# Side-chain swaps in a minibinder against molybdopterin synthase

The target is the catalytic subunit of molybdopterin synthase.

Target sequence: MDLVALSRAKLSADAVCDSVGCPSCGATAVFVGTTRDNFEGKKVLQLEYEAYVPMAELELKKICTSIRERWPAVKHISIHHRLGVVPVTEASVIIGISSPHRTESLDAVKFCIDSLKATVPIWKKELYENEEPCWKENKECVWSEGIKE

Starting binder sequence: GSSSSSSSSSSSSSIRKQAQKLQEEFKESFVSEADEFLREEGVDPDDPSEWTDEHAEIVSRMWKKHTKAYKKKKKELLASQ

Here is the predicted structure of the unmutated complex.
Amino acid sequence: MDLVALSRAKLSADAVCDSVGCPSCGATAVFVGTTRDNFEGKKVLQLEYEAYVPMAELELKKICTSIRERWPAVKHISIHHRLGVVPVTEASVIIGISSPHRTESLDAVKFCIDSLKATVPIWKKELYENEEPCWKENKECVWSEGIKE
Amino acid sequence: GSSSSSSSSSSSSSIRKQAQKLQEEFKESFVSEADEFLREEGVDPDDPSEWTDEHAEIVSRMWKKHTKAYKKKKKELLASQ
């Protein structure tokens, strides 16, 4: 079973582990990519992800096919990427892969995340700690909220 | 102190904003090209079940082309600091 999903909802590692569970599998490997609070010495508040969803889904399915060609013993593959705002510490991506023995699932998970970052049309925007108060220097900013009237 | 204080300005915030603008331009140009191609083929860009393997391959090549251009511009922007 191959499950690929792009979701604006918070991701669950437990749900991913459950989705790849299998009686004939002695191993499930999981990767969780999370938002860190710094990048290149700057404090990161959150990440925001967007995707060209139709192609992103097709590319994720191609990754699953590539995994099965390379590791035929892999049983289930689950790839979940979050879209929208991902706060610090929350997961942007969770991958779960099950196999009879640990080597295949571990190798396949590493290949999966590397391939995802190389080929899947997902954009990442970092929001760094704000340095400019809107009300002091930006005349257009302060009055846009009154438009409803 | 008042003669050399570029750190008292928004210059690092400005570089991050320019990088975000480059990424937005990349997204807009790729999506526009891909959507236009698919609609000319009579395919709904939002319904991947309508895409043939050839459509997907062409869109994948567009993605790679736009990604390469974006990475080059971003590298040049960061090197200009």

Every structure and binding outcome described here is a computational prediction rather than a measurement.

## Q20R/S60A

One would expect the Q20R/S60A mutant to bind more tightly than the starting design. In the binder's first helix, Q20 hydrogen-bonds to the backbone of target E126. Arginine keeps that bond and also lies against target K125, plausibly using the hydrocarbon portion of its longer side chain. Position 60, in the second helix, only grazes target M55 and E59 as either serine or alanine, though alanine generally favors a helix. The binder also shifts on the target, and neither swap can be credited alone. Both are carried forward into the parent sequence, the best design so far.

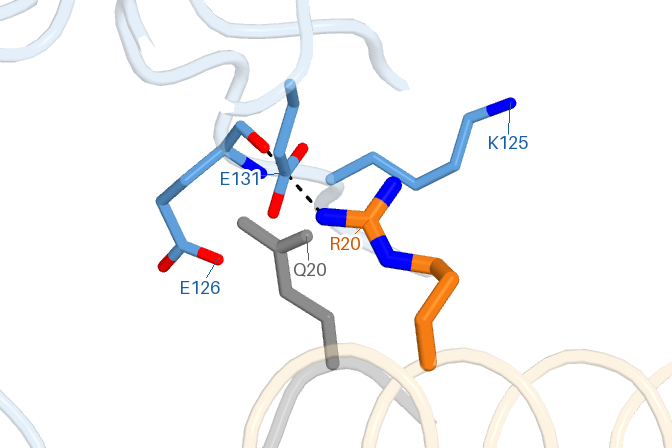
Q20R beside target K125, E126 and E131, with the old side chain in gray, the new one in orange and target residues in blue. In every panel, a dashed line is a polar contact in that particular model; the discussion ignores those that don't recur across predictions.

## R16V/K27Y

What R16V/K27Y does to predicted binding is weaken it greatly. In the parent sequence, R16 of the first helix rests on target Y128 and K42, despite sharing the latter's positive charge. Farther along, binder K27 lies against target E50 and W123 and forms a salt bridge with E50. The swaps remove both positive charges, and the mutant has no reliably predicted placement, so its contacts cannot be read. Neither swap is kept.

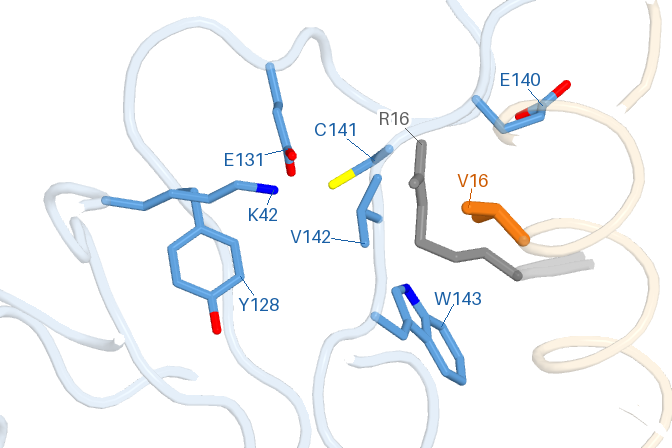
R16V with nearby target residues, including K42, Y128 and E131.

## K27E

The predicted effect of K27E on affinity is strongly detrimental. The model again finds no dependable binding arrangement, this time after a single swap. Lysine suits the site because its methylene groups can cover target W123 while its amino group pairs with target E50. Glutamate is shorter and would put a negative charge beside E50, probably turning attraction into repulsion. The parent sequence keeps K27.

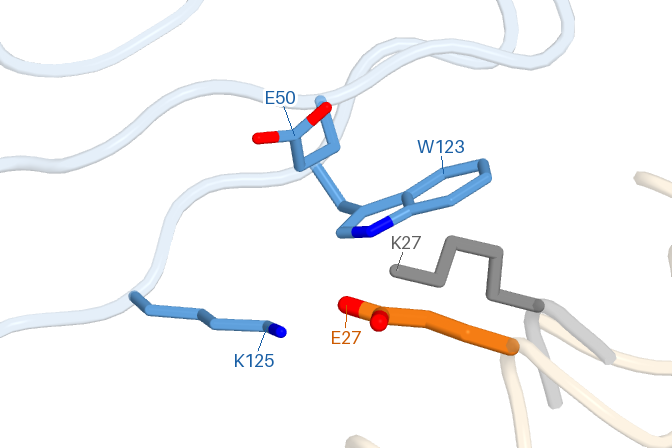
K27E with target E50, W123 and K125.

## V59L

The computed binding call for V59L is a gain. Position 59, in the binder's second helix, packs against target M55 both before and after the swap. Leucine reaches farther than valine and sits more comfortably in a helix, either of which could improve the fit against methionine. Elsewhere, binder R16 comes to rest on target E131 and binder W63 on target T119, while binder W51 leaves target Y52. V59L joins the parent sequence.

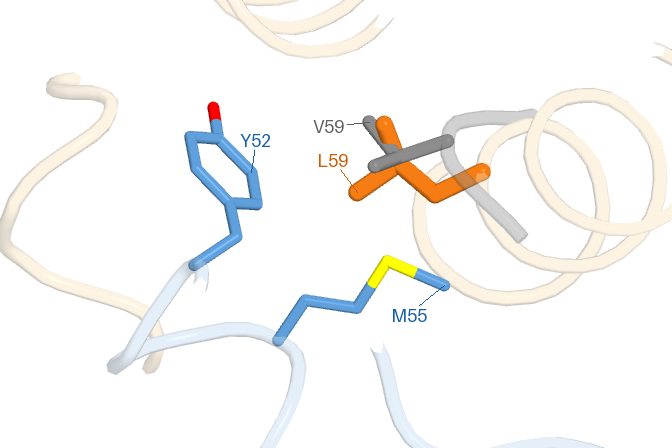
V59L with target Y52 and M55.

## F26I/D35M

The F26I/D35M mutant is predicted to bring neither gain nor loss. Both positions lie in the first helix. F26 rests on target W123, whereas isoleucine finds no lasting partner. Methionine at 35 preserves the aspartate's packing against target Y52 but gives up its hydrogen bond.

The binder shifts: its K27 stops packing on target E50, its F30 and V31 leave Y52, and the backbone of its P45 picks up a hydrogen bond to Y52. That new bond may offset some of the losses. The parent sequence stands.

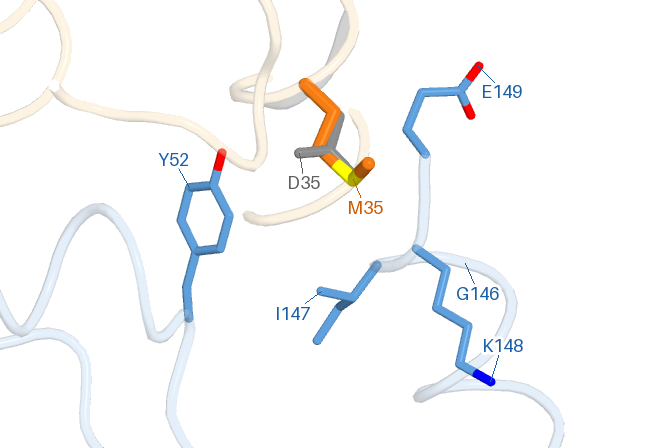
D35M with target Y52 and G146 through E149, the old binder overlaid on the new pose.

## F30L/D46N

One would expect F30L/D46N to bind far more weakly than the parent sequence. Binder F30, in the first helix, nestles among target Y52, M55 and W123, while D46, in the binder's loop, only brushes target P54. The mutant cannot be placed with confidence. Losing the flat aromatic ring is the likelier cause, given how much it touches, but the paired swaps leave this unproven. Both are discarded.

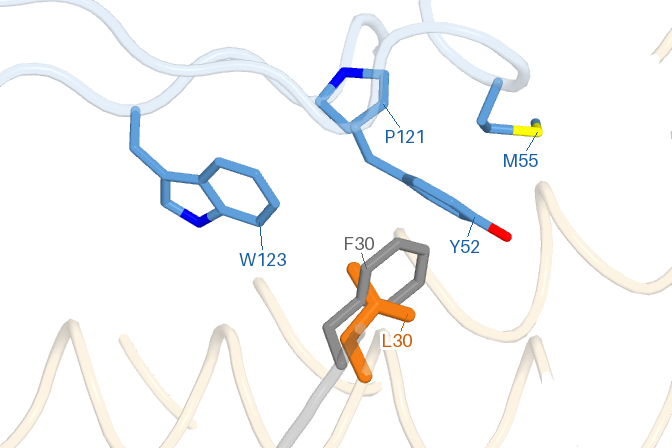
F30L with target Y52, M55, P121 and W123.

## F30W

What F30W does to modelled binding is weaken it sharply. Tryptophan touches target Y52, M55 and W123 just as phenylalanine does, and the only contact lost is the packing of binder D35 on Y52. The contacts therefore do little to explain so large a drop. One possibility is that the site fits phenylalanine closely and accepts a larger ring only with strain. F30 stays.

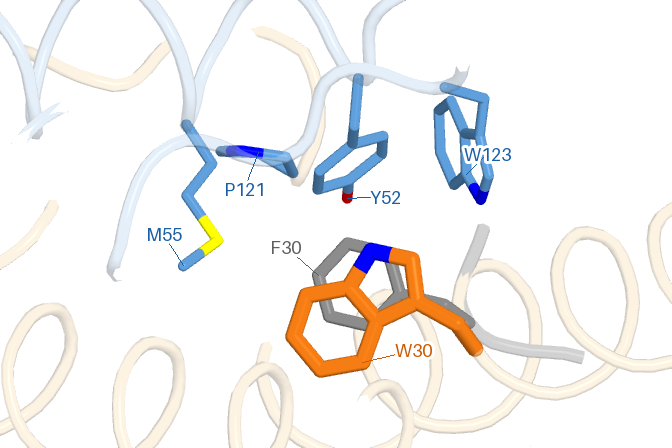
F30W with target Y52, M55, P121 and W123.

## V31I/W63I

The expected effect of V31I/W63I on affinity is heavily detrimental. W63, in the second helix, spreads across target M55, T119, V120, P121 and W123, while isoleucine reaches only M55 and P121. In the first helix, V31 packs on target Y52, but I31 holds no consistent contact.

The binder moves, its R16 coming off target E131, its F26 off W123, and its Q23 losing a hydrogen bond to the backbone of target K124. Isoleucine probably cannot replace the broad indole surface, although V31I may contribute too. Neither swap is retained.

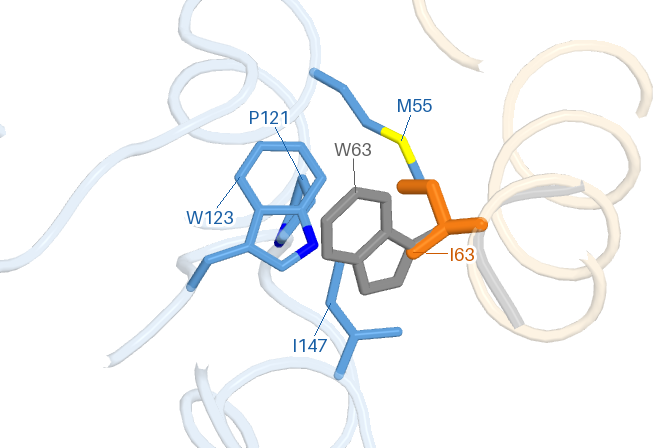
W63I with target M55, P121, W123 and I147, the old binder overlaid on the new pose.

## E24L/L38H

The predicted binding call for E24L/L38H is a loss. E24, in the first helix, sits near the like-charged target E50 but forms a salt bridge with target K125. Leucine has no stable contact with the target. At binder position 38, histidine turns a glancing contact with target Y52 into a hydrogen bond.

Meanwhile, binder R16 loses its packing and salt bridge with target E131, and binder Q23 loses its bond to the target K124 backbone. The new hydrogen bond apparently cannot make up for these losses, and the parent sequence is unchanged.

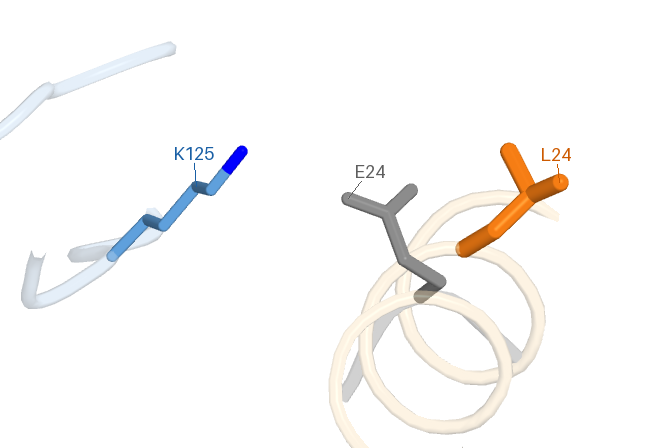
E24L with target K125.

## Q23V/D46E

The Q23V/D46E mutant is a keeper, predicted to bind the target better. In the first helix, Q23 hydrogen-bonds to the backbone of target K124. Valine gives up that bond and instead packs on target W123 and K125, whose ring and hydrocarbon stem suit a small nonpolar group. Loop position 46 merely skims target P54 with either acid, and binder R16 stops resting on target E131.

The valine packing is the more visible explanation, though its effect is not separated from that of D46E. Both swaps enter the parent sequence.

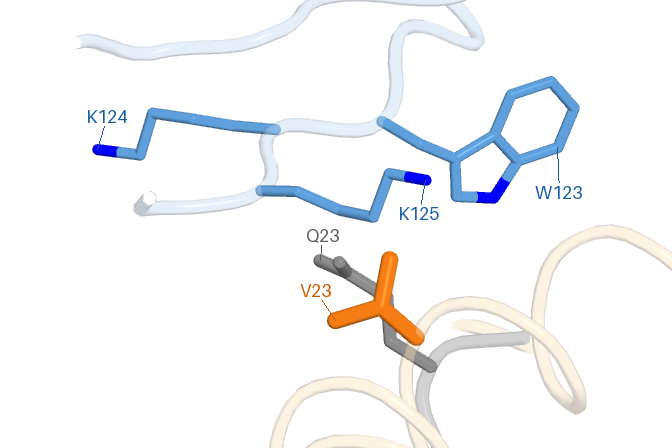
Q23V with target W123, K124 and K125.

## V23M/K27Y

One would expect V23M/K27Y to bind much more weakly than the updated parent sequence. Methionine at 23 keeps target W123 but exchanges target K125 for W143. Tyrosine at 27 also keeps W123, but loses the packing and salt bridge with target E50.

As the binder repositions, its W63 gains target M55 and its E24 moves away from E50, while its V31 leaves W123 and its D35 stops packing on target Y52. The result fits a need for positive charge at 27, though V23M may share responsibility. Neither swap is adopted.

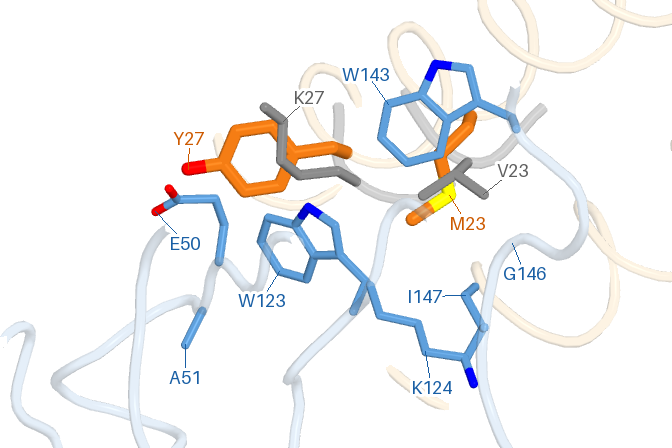
K27Y and V23M with surrounding target residues, including E50, W123, K124 and W143.

## E46P/P48A

What E46P/P48A does to computed binding is weaken it severely. Both swaps fall in the binder's loop, where P48 sits against target P54 and E46 only grazes it. No trustworthy complex emerges for the mutant. Proline restricts the backbone, so adding one and removing another could reshape the loop as well as cost the ring-to-ring contact. The parent sequence keeps its loop.

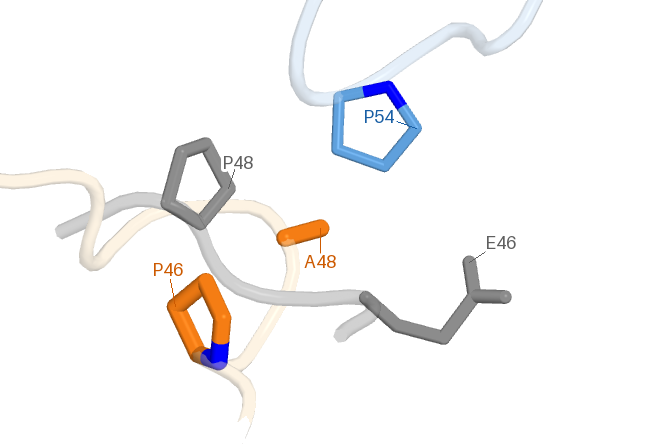
P48A and E46P with target P54, the mutant overlaid on the earlier design's pose.

## F30H

The modelled effect of F30H on affinity is strongly detrimental. With histidine in place of the ring that meets target Y52, M55 and W123, the binder's position becomes uncertain. Histidine is aromatic, but smaller and more polar than phenylalanine. Together with the leucine and tryptophan mutants, this suggests that the site selects for size, shape and nonpolar character at once. F30 remains.

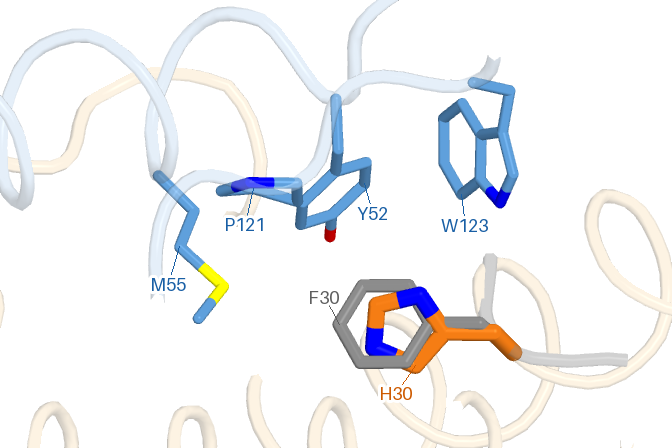
F30H with target Y52, M55, P121 and W123, the mutant overlaid on the earlier design's pose.

## S12Q/S13R

The predicted binding call for S12Q/S13R is essentially no change. Early in the first helix, S12 just brushes target K42, and glutamine has no persistent contact. Arginine at 13 stays only marginally in touch with target E131, as serine does. The binder shifts, but no salt bridge forms, a reminder that nearby opposite charges need not pair. The swaps are not carried forward.

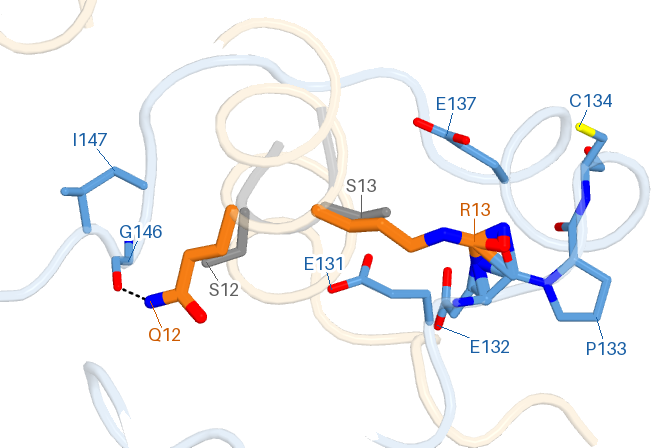
S13R and S12Q with nearby target residues, including E131, E132 and P133, the old binder overlaid on the new pose.

## R16V/E24F

The R16V/E24F mutant is one to drop, as it is predicted to bind worse. Valine at 16 still packs on target Y128 and removes a positive charge from beside target K42. Phenylalanine at 24 finds no lasting partner and forfeits the salt bridge with target K125. The binder shifts, and its V23 also loses K125.

Both mutants that replace E24 with a nonpolar residue fare worse, suggesting that its salt bridge outweighs any repulsion from target E50. Each carries another swap, however, so this remains an inference.

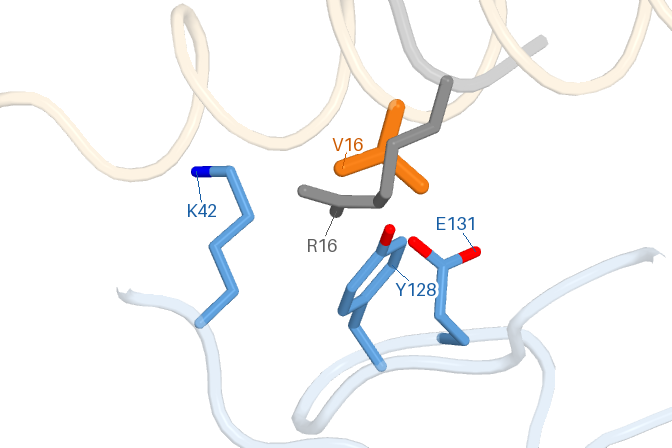
R16V with target K42, Y128 and E131.

## S9E/A56S

One would expect S9E/A56S to bind about as tightly as the parent sequence. Position 9, early in the first helix, has no regular contact with the target as either residue. In the second helix, A56 lightly touches target L58 and E59, while serine hydrogen-bonds to target K62. The added bond brings no evident benefit, and neither swap is kept.

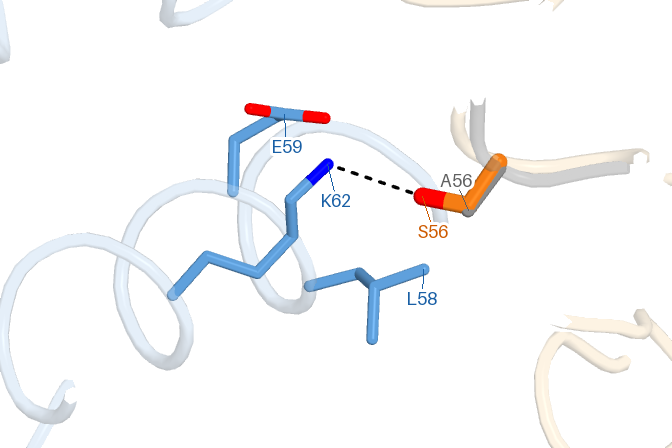
A56S with target L58, E59 and K62.

## A56S

What A56S alone does to predicted binding is leave it much as it is. The serine again bonds to target K62, this time with a shift in the binder's position. This argues against S9E having masked a benefit. A hydrogen bond at the rim of an interface competes with water and may yield little net energy. The parent sequence retains A56.

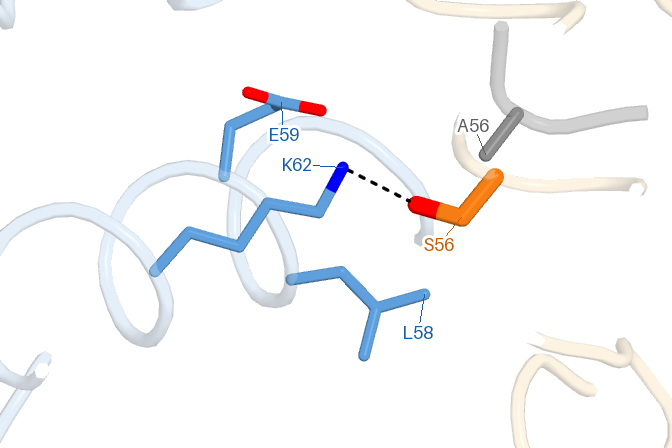
A56S with target L58, E59 and K62.

## K27L/L59F

The expected effect of K27L/L59F on affinity is severely detrimental. Leucine at 27 cannot reproduce the salt bridge to target E50, and phenylalanine at 59 brings a bulkier, stiffer group to the position facing target M55. The model settles on no credible arrangement. Since every earlier mutant lacking K27 also suffers, this result says little about L59F itself. Both swaps are set aside.

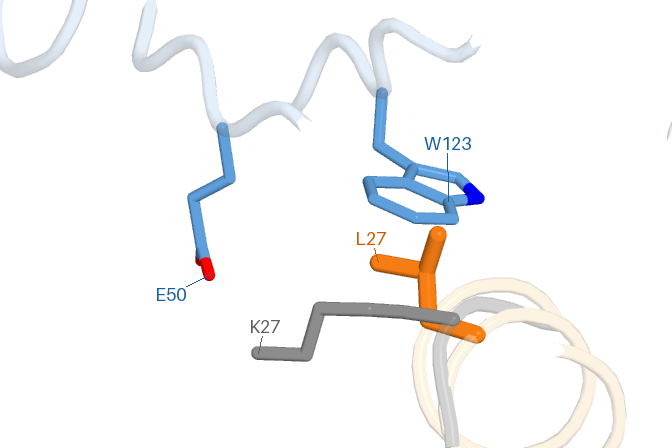
K27L with target E50 and W123, the mutant overlaid on the earlier design's pose.

## K27F/E46V

The computed binding call for K27F/E46V is a loss, though a milder one than for the other K27 mutants. Phenylalanine retains target W123 but loses target E50, and valine in the loop only skims target P54, as glutamate does. Binder W63 gains target M55 and binder E24 moves away from E50, but binder F26 and F30 both lose W123. A ring at 27 thus seems to cover the tryptophan without replacing the charge pair, although E46V is not tested separately. The parent sequence stands.

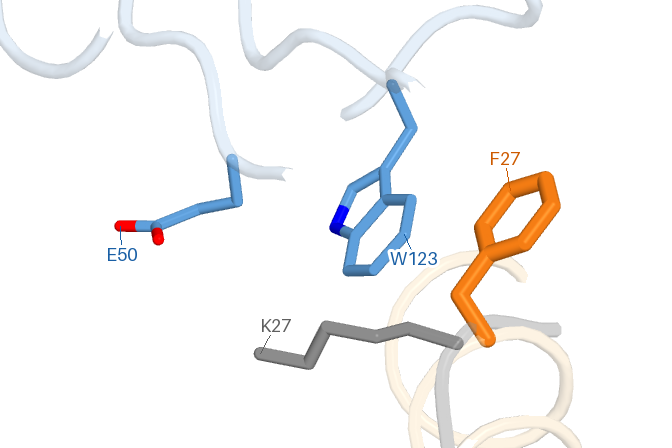
K27F with target E50 and W123.

## The resulting design

The best design overall is the Q23V/D46E mutant, which in full is Q20R/Q23V/D46E/V59L/S60A relative to the start. It is predicted to bind far better than the starting design, with a confidently modelled interface.

Final binder sequence: GSSSSSSSSSSSSSIRKQARKLVEEFKESFVSEADEFLREEGVDPEDPSEWTDEHAEILARMWKKHTKAYKKKKKELLASQ

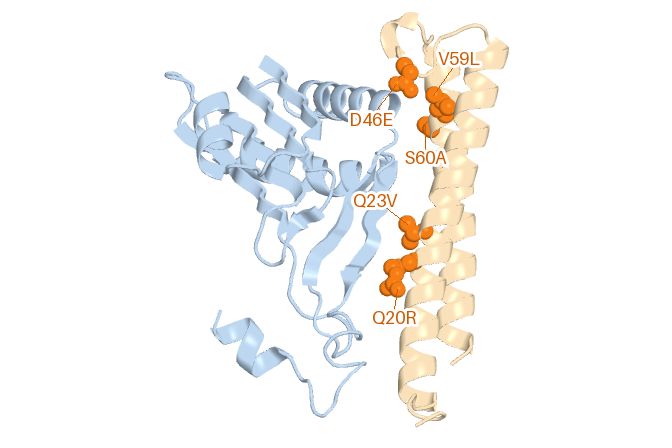
The whole final complex, with the target in pale blue, the binder in pale orange and the side chains that differ from the start as orange spheres.

## What this target wants from a binder

The predictions favor close nonpolar packing around target Y52, M55 and W123. Binder position 30 meets all of these and does best as phenylalanine. W63 supplies a broad ring over target T119, V120, P121 and W123, leucine improves on valine at 59 against M55, and a compact valine at 23 fits against W123 and K125. Binder V31 and A34 help cover Y52, while P48 and W51 cover target P54, with W51 extending to M55 and L58.

Beside this patch, the predictions favor lysine at binder position 27 to pair with target E50 and, less certainly, glutamate at 24 to pair with target K125. Binder R16 rests on target Y128, but its importance is not isolated. R20, E46 and A60 each arrive in an improved mutant, yet none holds a firm contact in the final model.

The changes to avoid are removing or reversing the charge at 27, making the ring at 30 larger or more polar and, on the evidence of paired swaps, shrinking W63, making 24 nonpolar or moving the loop proline. Polar additions at binder positions 9, 12, 13 and 56 bring no predicted gain.